User: An arginine on one helix of my target, an integrase catalytic domain-containing protein from Bacilli, is surrounded by tyrosines and glutamates from an antibody Fv.

The target sequence is: MIHYRKILELHDEGISFRGISASTGNSRQKVTEIIGLAERKGLVCPLEEEMTDKWIEEFLFPEKSLEGSGRQPLDFDYIHKELAKPNVTLSLLHHEYEAACRANQKIPYSYRSFLRHYSRYDYLLFSNRSQWMA

The starting Fv is: VH: EVQLVESGGDLVKPGGSLKLSCAASRFTFSDYNMSWVRQTPDKRLEWVATIYFYENETYYPDSVKGRFTISRDNAKNTLYLQMSSLRSEDTAMYYCARFKWLLFDYWGQGTSVTVSS VL: DVVMTQTPLSLPVSLGDQASISCRSSQSVQFFDNSNLLHWYLQKPGQSPKVLMYKATYRFSGVSDRFSGSGSGTDFTLKISRVEAEDLGVYFCSQNAHLPYTFGAGTKLELK

Predicted structure:
Amino acid sequence: MIHYRKILELHDEGISFRGISASTGNSRQKVTEIIGLAERKGLVCPLEEEMTDKWIEEFLFPEKSLEGSGRQPLDFDYIHKELAKPNVTLSLLHHEYEAACRANQKIPYSYRSFLRHYSRYDYLLFSNRSQWMA
Amino acid sequence: EVQLVESGGDLVKPGGSLKLSCAASRFTFSDYNMSWVRQTPDKRLEWVATIYFYENETYYPDSVKGRFTISRDNAKNTLYLQMSSLRSEDTAMYYCARFKWLLFDYWGQGTSVTVSS
Amino acid sequence: DVVMTQTPLSLPVSLGDQASISCRSSQSVQFFDNSNLLHWYLQKPGQSPKVLMYKATYRFSGVSDRFSGSGSGTDFTLKISRVEAEDLGVYFCSQNAHLPYTFGAGTKLELK
Repeated sequence: MIHYRKILELHDEGISFRGISASTGNSRQKVTEIIGLAERKGLVCPLEEEMTDKWIEEFLFPEKSLEGSGRQPLDFDYIHKELAKPNVTLSLLHHEYEAACRANQKIPYSYRSFLRHYSRYDYLLFSNRSQWMA
Repeated sequence: EVQLVESGGDLVKPGGSLKLSCAASRFTFSDYNMSWVRQTPDKRLEWVATIYFYENETYYPDSVKGRFTISRDNAKNTLYLQMSSLRSEDTAMYYCARFKWLLFDYWGQGTSVTVSS
Repeated sequence: DVVMTQTPLSLPVSLGDQASISCRSSQSVQFFDNSNLLHWYLQKPGQSPKVLMYKATYRFSGVSDRFSGSGSGTDFTLKISRVEAEDLGVYFCSQNAHLPYTFGAGTKLELK
């Protein structure tokens, strides 16, 4: 596990990317990517306690985190668009997602995990407007 | 302490162009995002541009988008603002600022731009 | 655009007084991590702005503990427990939660 939290805290302390690379054992390119994405996505130090290395990894690299789970990927754009239709609920969409997972021989996310992942996408969509719409 | 020194401010006519520079020292310039912020004659502060060190991504408010270009040269530790199609409302003191964690944490002394007929 | 409204615009004080400056935003500046992307700057006469407080409540390096910040969402306050001569100048708040980043009009802290 990359020590994402430590990398961000060292940058907050003013340690150079070269110094962070040396002390954490990550390449300078990887350190640059992590800090650069954190800055663009609006992570700010001091970091909250719930922002663990796993939380930060999922926030910065959501596609990598989902791919590594062995579960069927969630089509967030599709889910978001379908929710705008009348009588469509997240419960209905999760039921349809489960059926698709059986057809693809993939493990589905639980309803609770499905809600958590969609909620994070929806929040990132609104958060990233202030950073990405320039 | 972080040091930022702006230069290149001048008197120009409307429609004209001007390029501002900001010399950075006493920190690893290439590791930081940078911004321009201006202070108009009524003393109001206005964000003008930001460049992120990662992929050199840039951001502008609508008031300057398409007319101003922020850029950087990490080998020279220098930030630039290329301004074109200048208008009287662009008259301001232009500050170079370091942009860390969505905060303008260190500011230079400013360089004055006056756009007048 | 998020409008930042500071009150008062001018705040006359005597040295040793407590001072309180308000900043109100037209939209919430609370971010997804519950932090408030609301910052305070002090511009002394003839100088450029300098950061004073960040994320509403955190003092920047070297800032006296006489300064404290509070508030959440849309309504924020900066307090100075005992005003000293070096505190005089114009205080600006900013929000950095929404593009474009915007500033308040400033509050001038000056002697009576």

How should I read the results for its mutants?

Model: Every structure is predicted, and every verdict on binding comes from computation rather than measurement. Each mutant is built on and compared with the incumbent, the best design so far. HC and LC mark the antibody's heavy and light chains, each numbered sequentially; unmarked residues, like that arginine, Arg40, are the target's.

User: What happens with HC p.Asp31Glu and LC p.Phe31Leu together?

Model: The modelled interaction gets stronger, and this mutant becomes the incumbent. In CDR-H1, HC Glu31 keeps the aspartate's packing and backbone hydrogen bond with Phe17, and the longer residue also reaches Ser16. In CDR-L1, LC Leu31 gives up the phenylalanine's contact with Gly42 and only grazes Tyr123. HC Leu102 picks up Val44. The extra reach may help, but neither substitution can be credited alone.

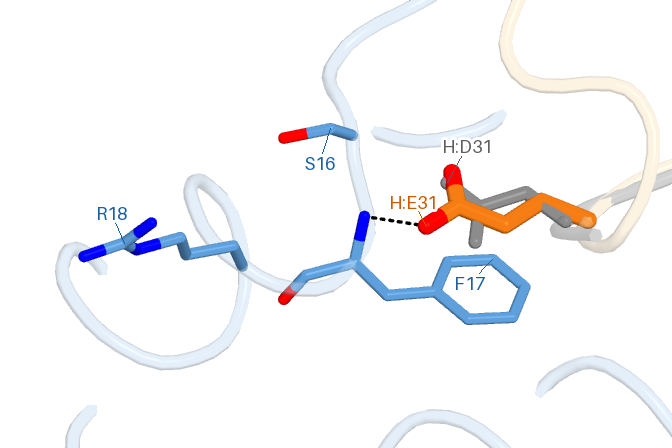
HC p.Asp31Glu near Ser16, Phe17 and Arg18, with the old side chain gray, the new one orange and target residues blue. The close-ups each come from a single predicted structure, whose polar contacts are dashed; a bond that most other predictions lack is treated as absent in the text.

User: What about HC p.Phe53Leu, in CDR-H2?

Model: It underperforms badly in silico. The phenylalanine lies against Phe17, Ile35 and Gly36, whereas leucine holds only Phe17. HC Glu55 also loses its salt bridge to Arg40, HC Tyr54 loses Glu33, and HC Trp101 loses Ala38. A broad ring probably fills this hydrophobic patch and steadies the neighboring contacts in a way leucine cannot.

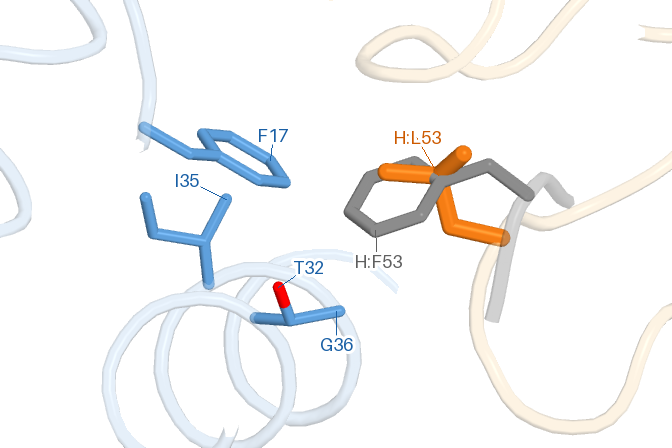
HC p.Phe53Leu beside Phe17, Thr32, Ile35 and Gly36.

User: And LC p.Leu31Tyr with LC p.Tyr54Gly?

Model: The pair is computed to be unfavorable. LC Tyr31 packs on Gly42, and LC Phe32 gains Leu43. But glycine at framework position 54 removes a ring that brushed Cys45 and Pro46, while LC Lys55 and LC Tyr58 stop packing on Pro46. That ring may brace CDR-L2 against the proline, though the two effects cannot be separated.

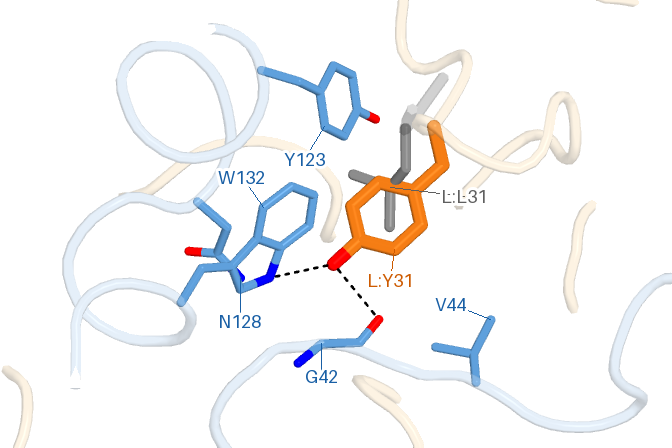
LC p.Leu31Tyr with Gly42, Val44, Tyr123, Asn128 and Trp132.

User: How does LC p.Tyr101Asn fare, in CDR-L3?

Model: The modelled interaction is essentially unchanged, so the incumbent stays. The tyrosine only skims Gln131, and asparagine makes no lasting contact, while HC Leu102 gains Trp132. This ring seems to contribute little.

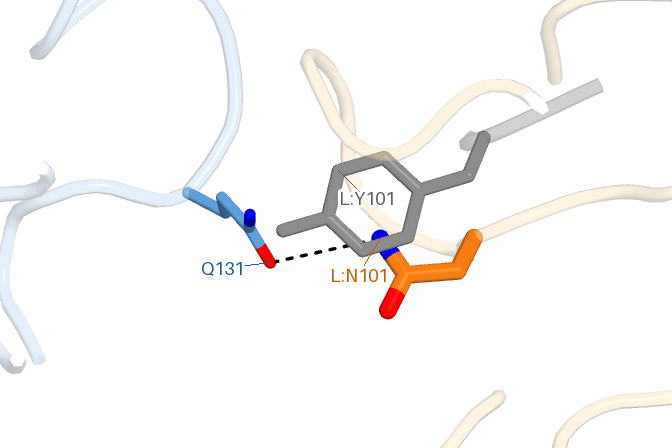
LC p.Tyr101Asn near Gln131.

User: What does HC p.Tyr32Trp do, in CDR-H1?

Model: The modelled interaction gets much weaker. Both rings pack on His11, but with tryptophan present, HC Lys100 loses its own packing there, although it gains a salt bridge to Asp12. The bulkier indole may disturb the fit around His11, but these modest changes do not fully explain so large a drop.

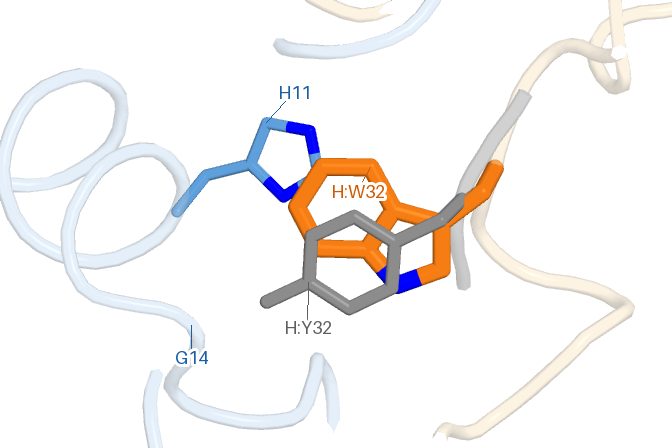
HC p.Tyr32Trp beside His11 and Gly14.

User: And HC p.Tyr52Arg, in CDR-H2?

Model: This mutant outperforms the incumbent in silico and replaces it. Tyrosine packs on Glu39 and Arg40, arginine only on Arg40. LC Lys55 gains a hydrogen bond to the Val44 backbone, while HC Glu57 stops packing on Arg40 and HC Trp101 loses Ala38 and Leu43. A flexible side chain may let the antibody settle differently, but the contacts give no clear reason for the gain.

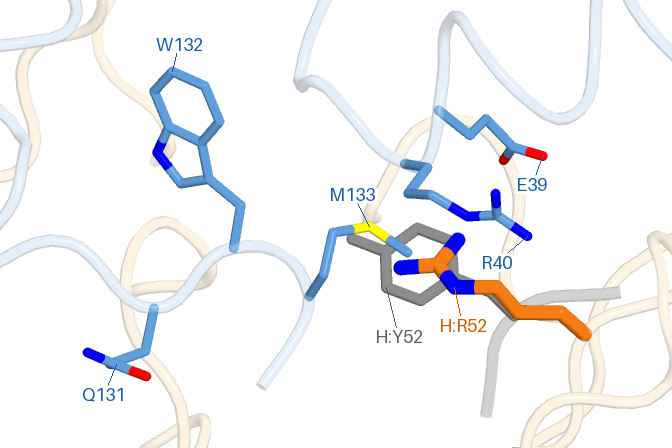
HC p.Tyr52Arg with Glu39, Arg40, Gln131, Trp132 and Met133.

User: What comes of HC p.Tyr32Phe plus LC p.Tyr101Met?

Model: Together they underperform in silico. HC Phe32 still packs on His11. LC Met101 meets Trp132, where the tyrosine had no stable contact, and HC Arg52, HC Phe99 and HC Leu102 join it there. The added packing does not explain a loss. The missing hydroxyl at HC 32 could matter, but so could the methionine.

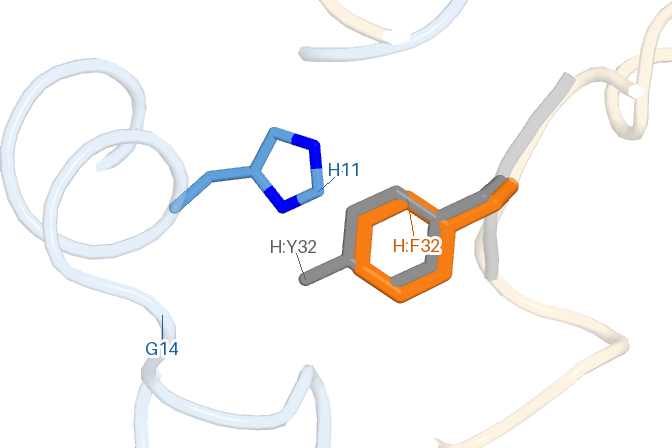
HC p.Tyr32Phe beside His11 and Gly14.

User: How about LC p.Phe32Trp, in CDR-L1?

Model: It is computed to be unfavorable. Phenylalanine nestles among Gly42, Leu43, Trp55, Phe59 and Tyr123. Tryptophan loses Gly42, keeps the rest, adds Met51 and Leu124, and hydrogen-bonds through its backbone to Tyr123. CDR-L3 also gains contacts with Arg129 and Gln131. The contacts alone would not suggest a setback; perhaps this aromatic pocket takes the larger ring only with strain.

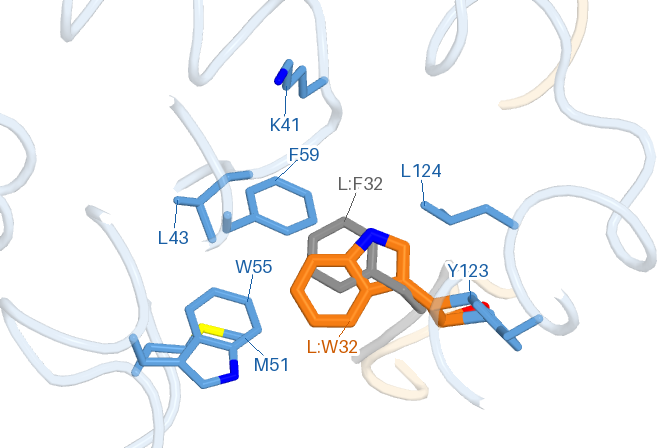
LC p.Phe32Trp among Lys41, Leu43, Met51, Trp55, Phe59, Tyr123 and Leu124.

User: What is the effect of LC p.Leu99Lys, in CDR-L3?

Model: The modelled interaction becomes far weaker. Leucine packs on Gln131, near the target's C-terminus. Lysine does too, adding hydrogen bonds to the backbones of Ser130 and Gln131, so no lost contact accounts for the result. One possibility is that a charge is costly to bury where a hydrophobic side chain sat.

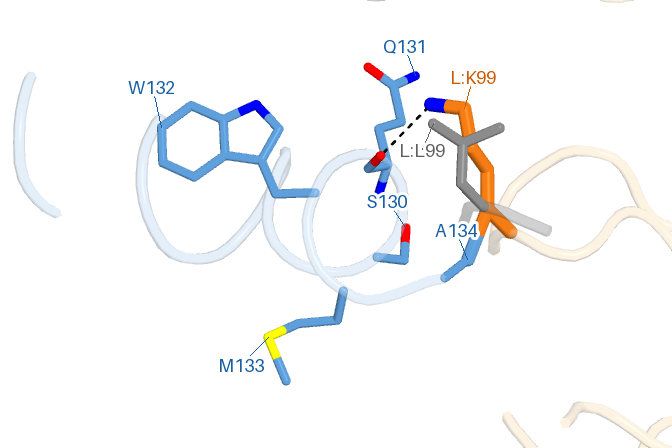
LC p.Leu99Lys alongside Ser130, Gln131, Trp132, Met133 and Ala134.

User: And HC p.Tyr59Ser combined with LC p.Phe32Leu?

Model: This mutant underperforms in silico. In CDR-H2, HC Ser59 loses the tyrosine's contact with Ala134, and LC Leu32 no longer engages the pocket around Trp55, Phe59 and Tyr123. HC Arg52 gains a hydrogen bond to the Glu39 backbone and HC Glu57 packs on Arg40, evidently without compensating. The vacated pocket is a plausible cause, though the serine may share responsibility.

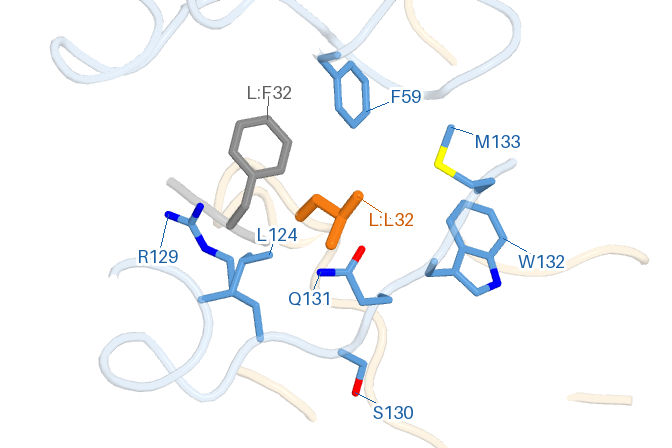
LC p.Phe32Leu with Phe59, Leu124 and the stretch from Arg129 to Met133.

User: What about LC p.Asp33Leu, in CDR-L1?

Model: The substitution is computed to be favorable, giving a new incumbent. Aspartate touches Met51, whereas leucine has no persistent target contact, and the adjacent LC Asn34 now packs on Glu48. The benefit may come from removing a negative charge near the acidic run of Glu48 to Glu50, letting the loop settle there.

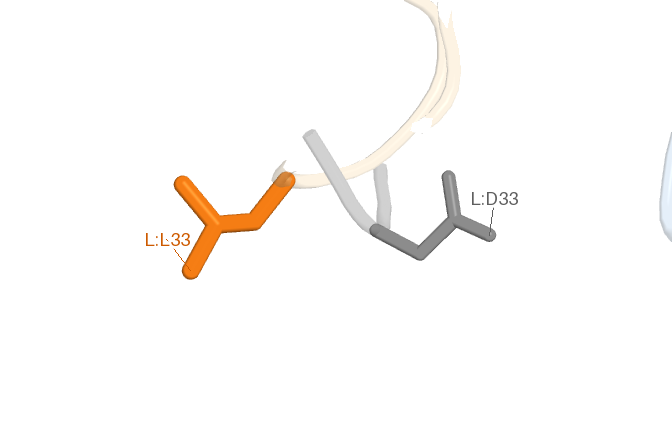
LC p.Asp33Leu, with the old binder laid onto the new pose and no target residue close enough to draw.

User: And next door, LC p.Asn34Ser?

Model: It performs on a par with the incumbent in silico and is not kept. Serine swaps the asparagine's packing on Glu48 for a hydrogen bond, and LC Leu99 gains Gln131. Either small polar residue appears to suit the glutamate.

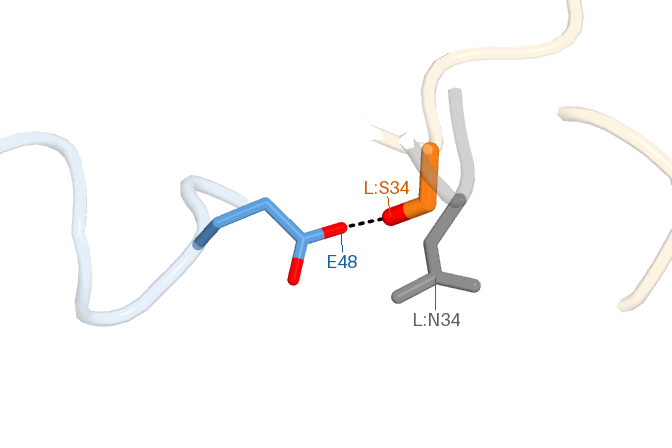
LC p.Asn34Ser beside Glu48.

User: How do HC p.Arg52Asn and HC p.Phe99Leu do together?

Model: The pair is computed to be roughly neutral, and the incumbent stands. HC Asn52 drops the arginine's contact with Arg40, and HC Asn33 loses its hydrogen bond to Glu39. In CDR-H3, HC Leu99 grazes Glu39 just as phenylalanine does. Unless the substitutions offset each other, the earlier gain at HC 52 may owe more to removing tyrosine than to adding arginine.

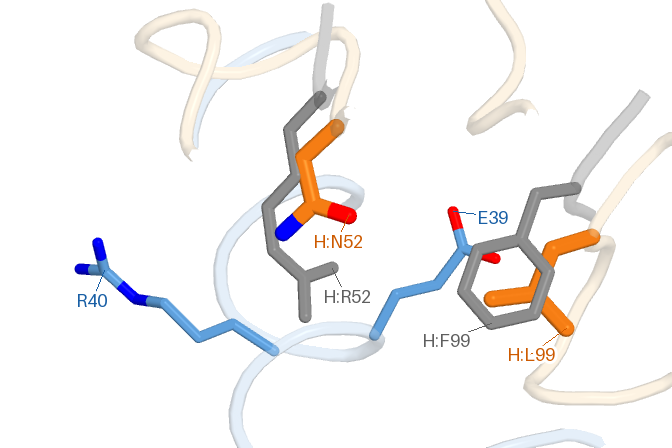
HC p.Arg52Asn and HC p.Phe99Leu near Glu39 and Arg40.

User: What happens with HC p.Asn33Asp, in CDR-H1?

Model: The modelled interaction stays about level, so the incumbent remains. Asparagine hydrogen-bonds to Glu39, while aspartate puts a like charge close to it. Repulsion would be expected, and the contacts do not explain the tolerance, although the previous mutant also loses this bond without apparent cost.

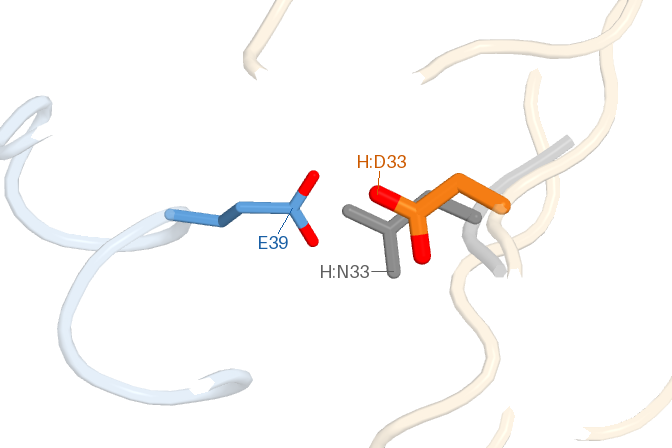
HC p.Asn33Asp beside Glu39.

User: And LC p.Ser35Tyr, in CDR-L1?

Model: The modelled interaction gets weaker. Serine only brushes Glu48; tyrosine packs on Val44, Glu48 and Met51 and hydrogen-bonds to the Val44 backbone. However, LC Lys55 loses its own bond to that backbone, LC Phe32 loses Phe59, and HC Trp101 loses Ile35. The large ring seems to make its contacts by displacing established ones.

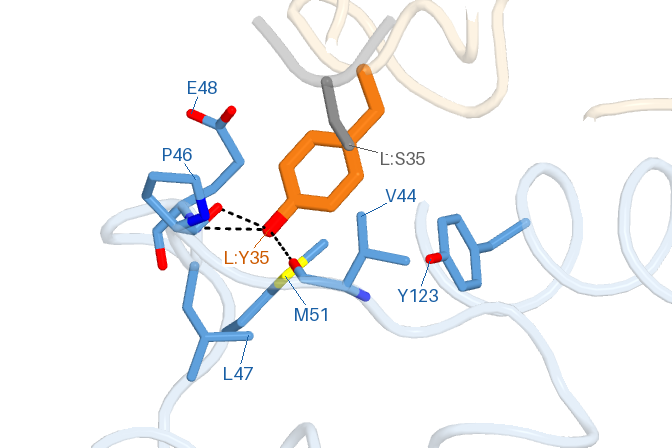
LC p.Ser35Tyr among Val44, Pro46, Leu47, Glu48, Met51 and Tyr123.

User: Which design is best overall?

Model: The one carrying HC p.Asp31Glu, HC p.Tyr52Arg, LC p.Phe31Leu and LC p.Asp33Leu. It far outperforms the starting Fv in silico, and its interface is predicted with confidence.

Its sequence is: VH: EVQLVESGGDLVKPGGSLKLSCAASRFTFSEYNMSWVRQTPDKRLEWVATIRFYENETYYPDSVKGRFTISRDNAKNTLYLQMSSLRSEDTAMYYCARFKWLLFDYWGQGTSVTVSS VL: DVVMTQTPLSLPVSLGDQASISCRSSQSVQLFLNSNLLHWYLQKPGQSPKVLMYKATYRFSGVSDRFSGSGSGTDFTLKISRVEAEDLGVYFCSQNAHLPYTFGAGTKLELK

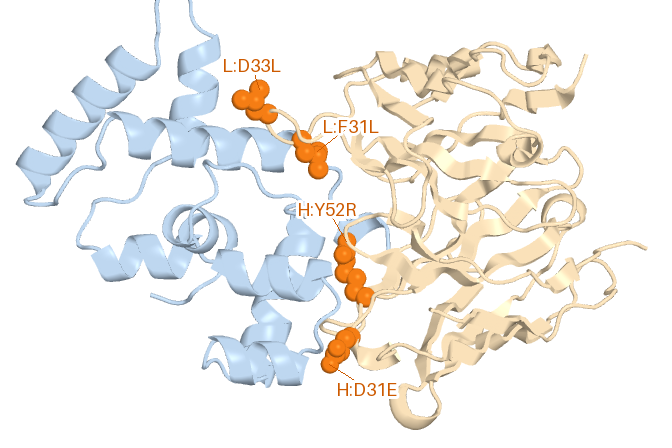
The whole final complex, with the target pale blue, the binder pale orange and side chains that differ from the start as orange spheres.

User: So what does this target want from a binder?

Model: The predictions favor aromatic rings of the right size: phenylalanine at HC 53 against Phe17, Ile35 and Gly36, tyrosine at HC 32 on His11, and phenylalanine at LC 32 among Trp55, Phe59 and Tyr123. Other central contacts are never varied, so their preferences are untested. HC Trp101 spans Leu8, His11, Asp12, Glu39 and Val44; HC Lys100 bonds to the His11 and Asp12 backbone; HC Tyr54, HC Glu55 and HC Glu57 engage Arg40; and LC Lys55 and LC Tyr58 hold Pro46.

Around these, the models favor leucine over aspartate at LC 33, arginine over tyrosine at HC 52, leucine at LC 99 and, as a pair, HC Glu31 with LC Leu31. HC 33, LC 34 and LC 101 each tolerate a small polar replacement. The predictions argue against leucine at HC 53, tryptophan at position 32 of either chain, tyrosine at LC 35 and lysine at LC 99. On this surface they favor preserving the existing fit over adding contacts with bulkier side chains.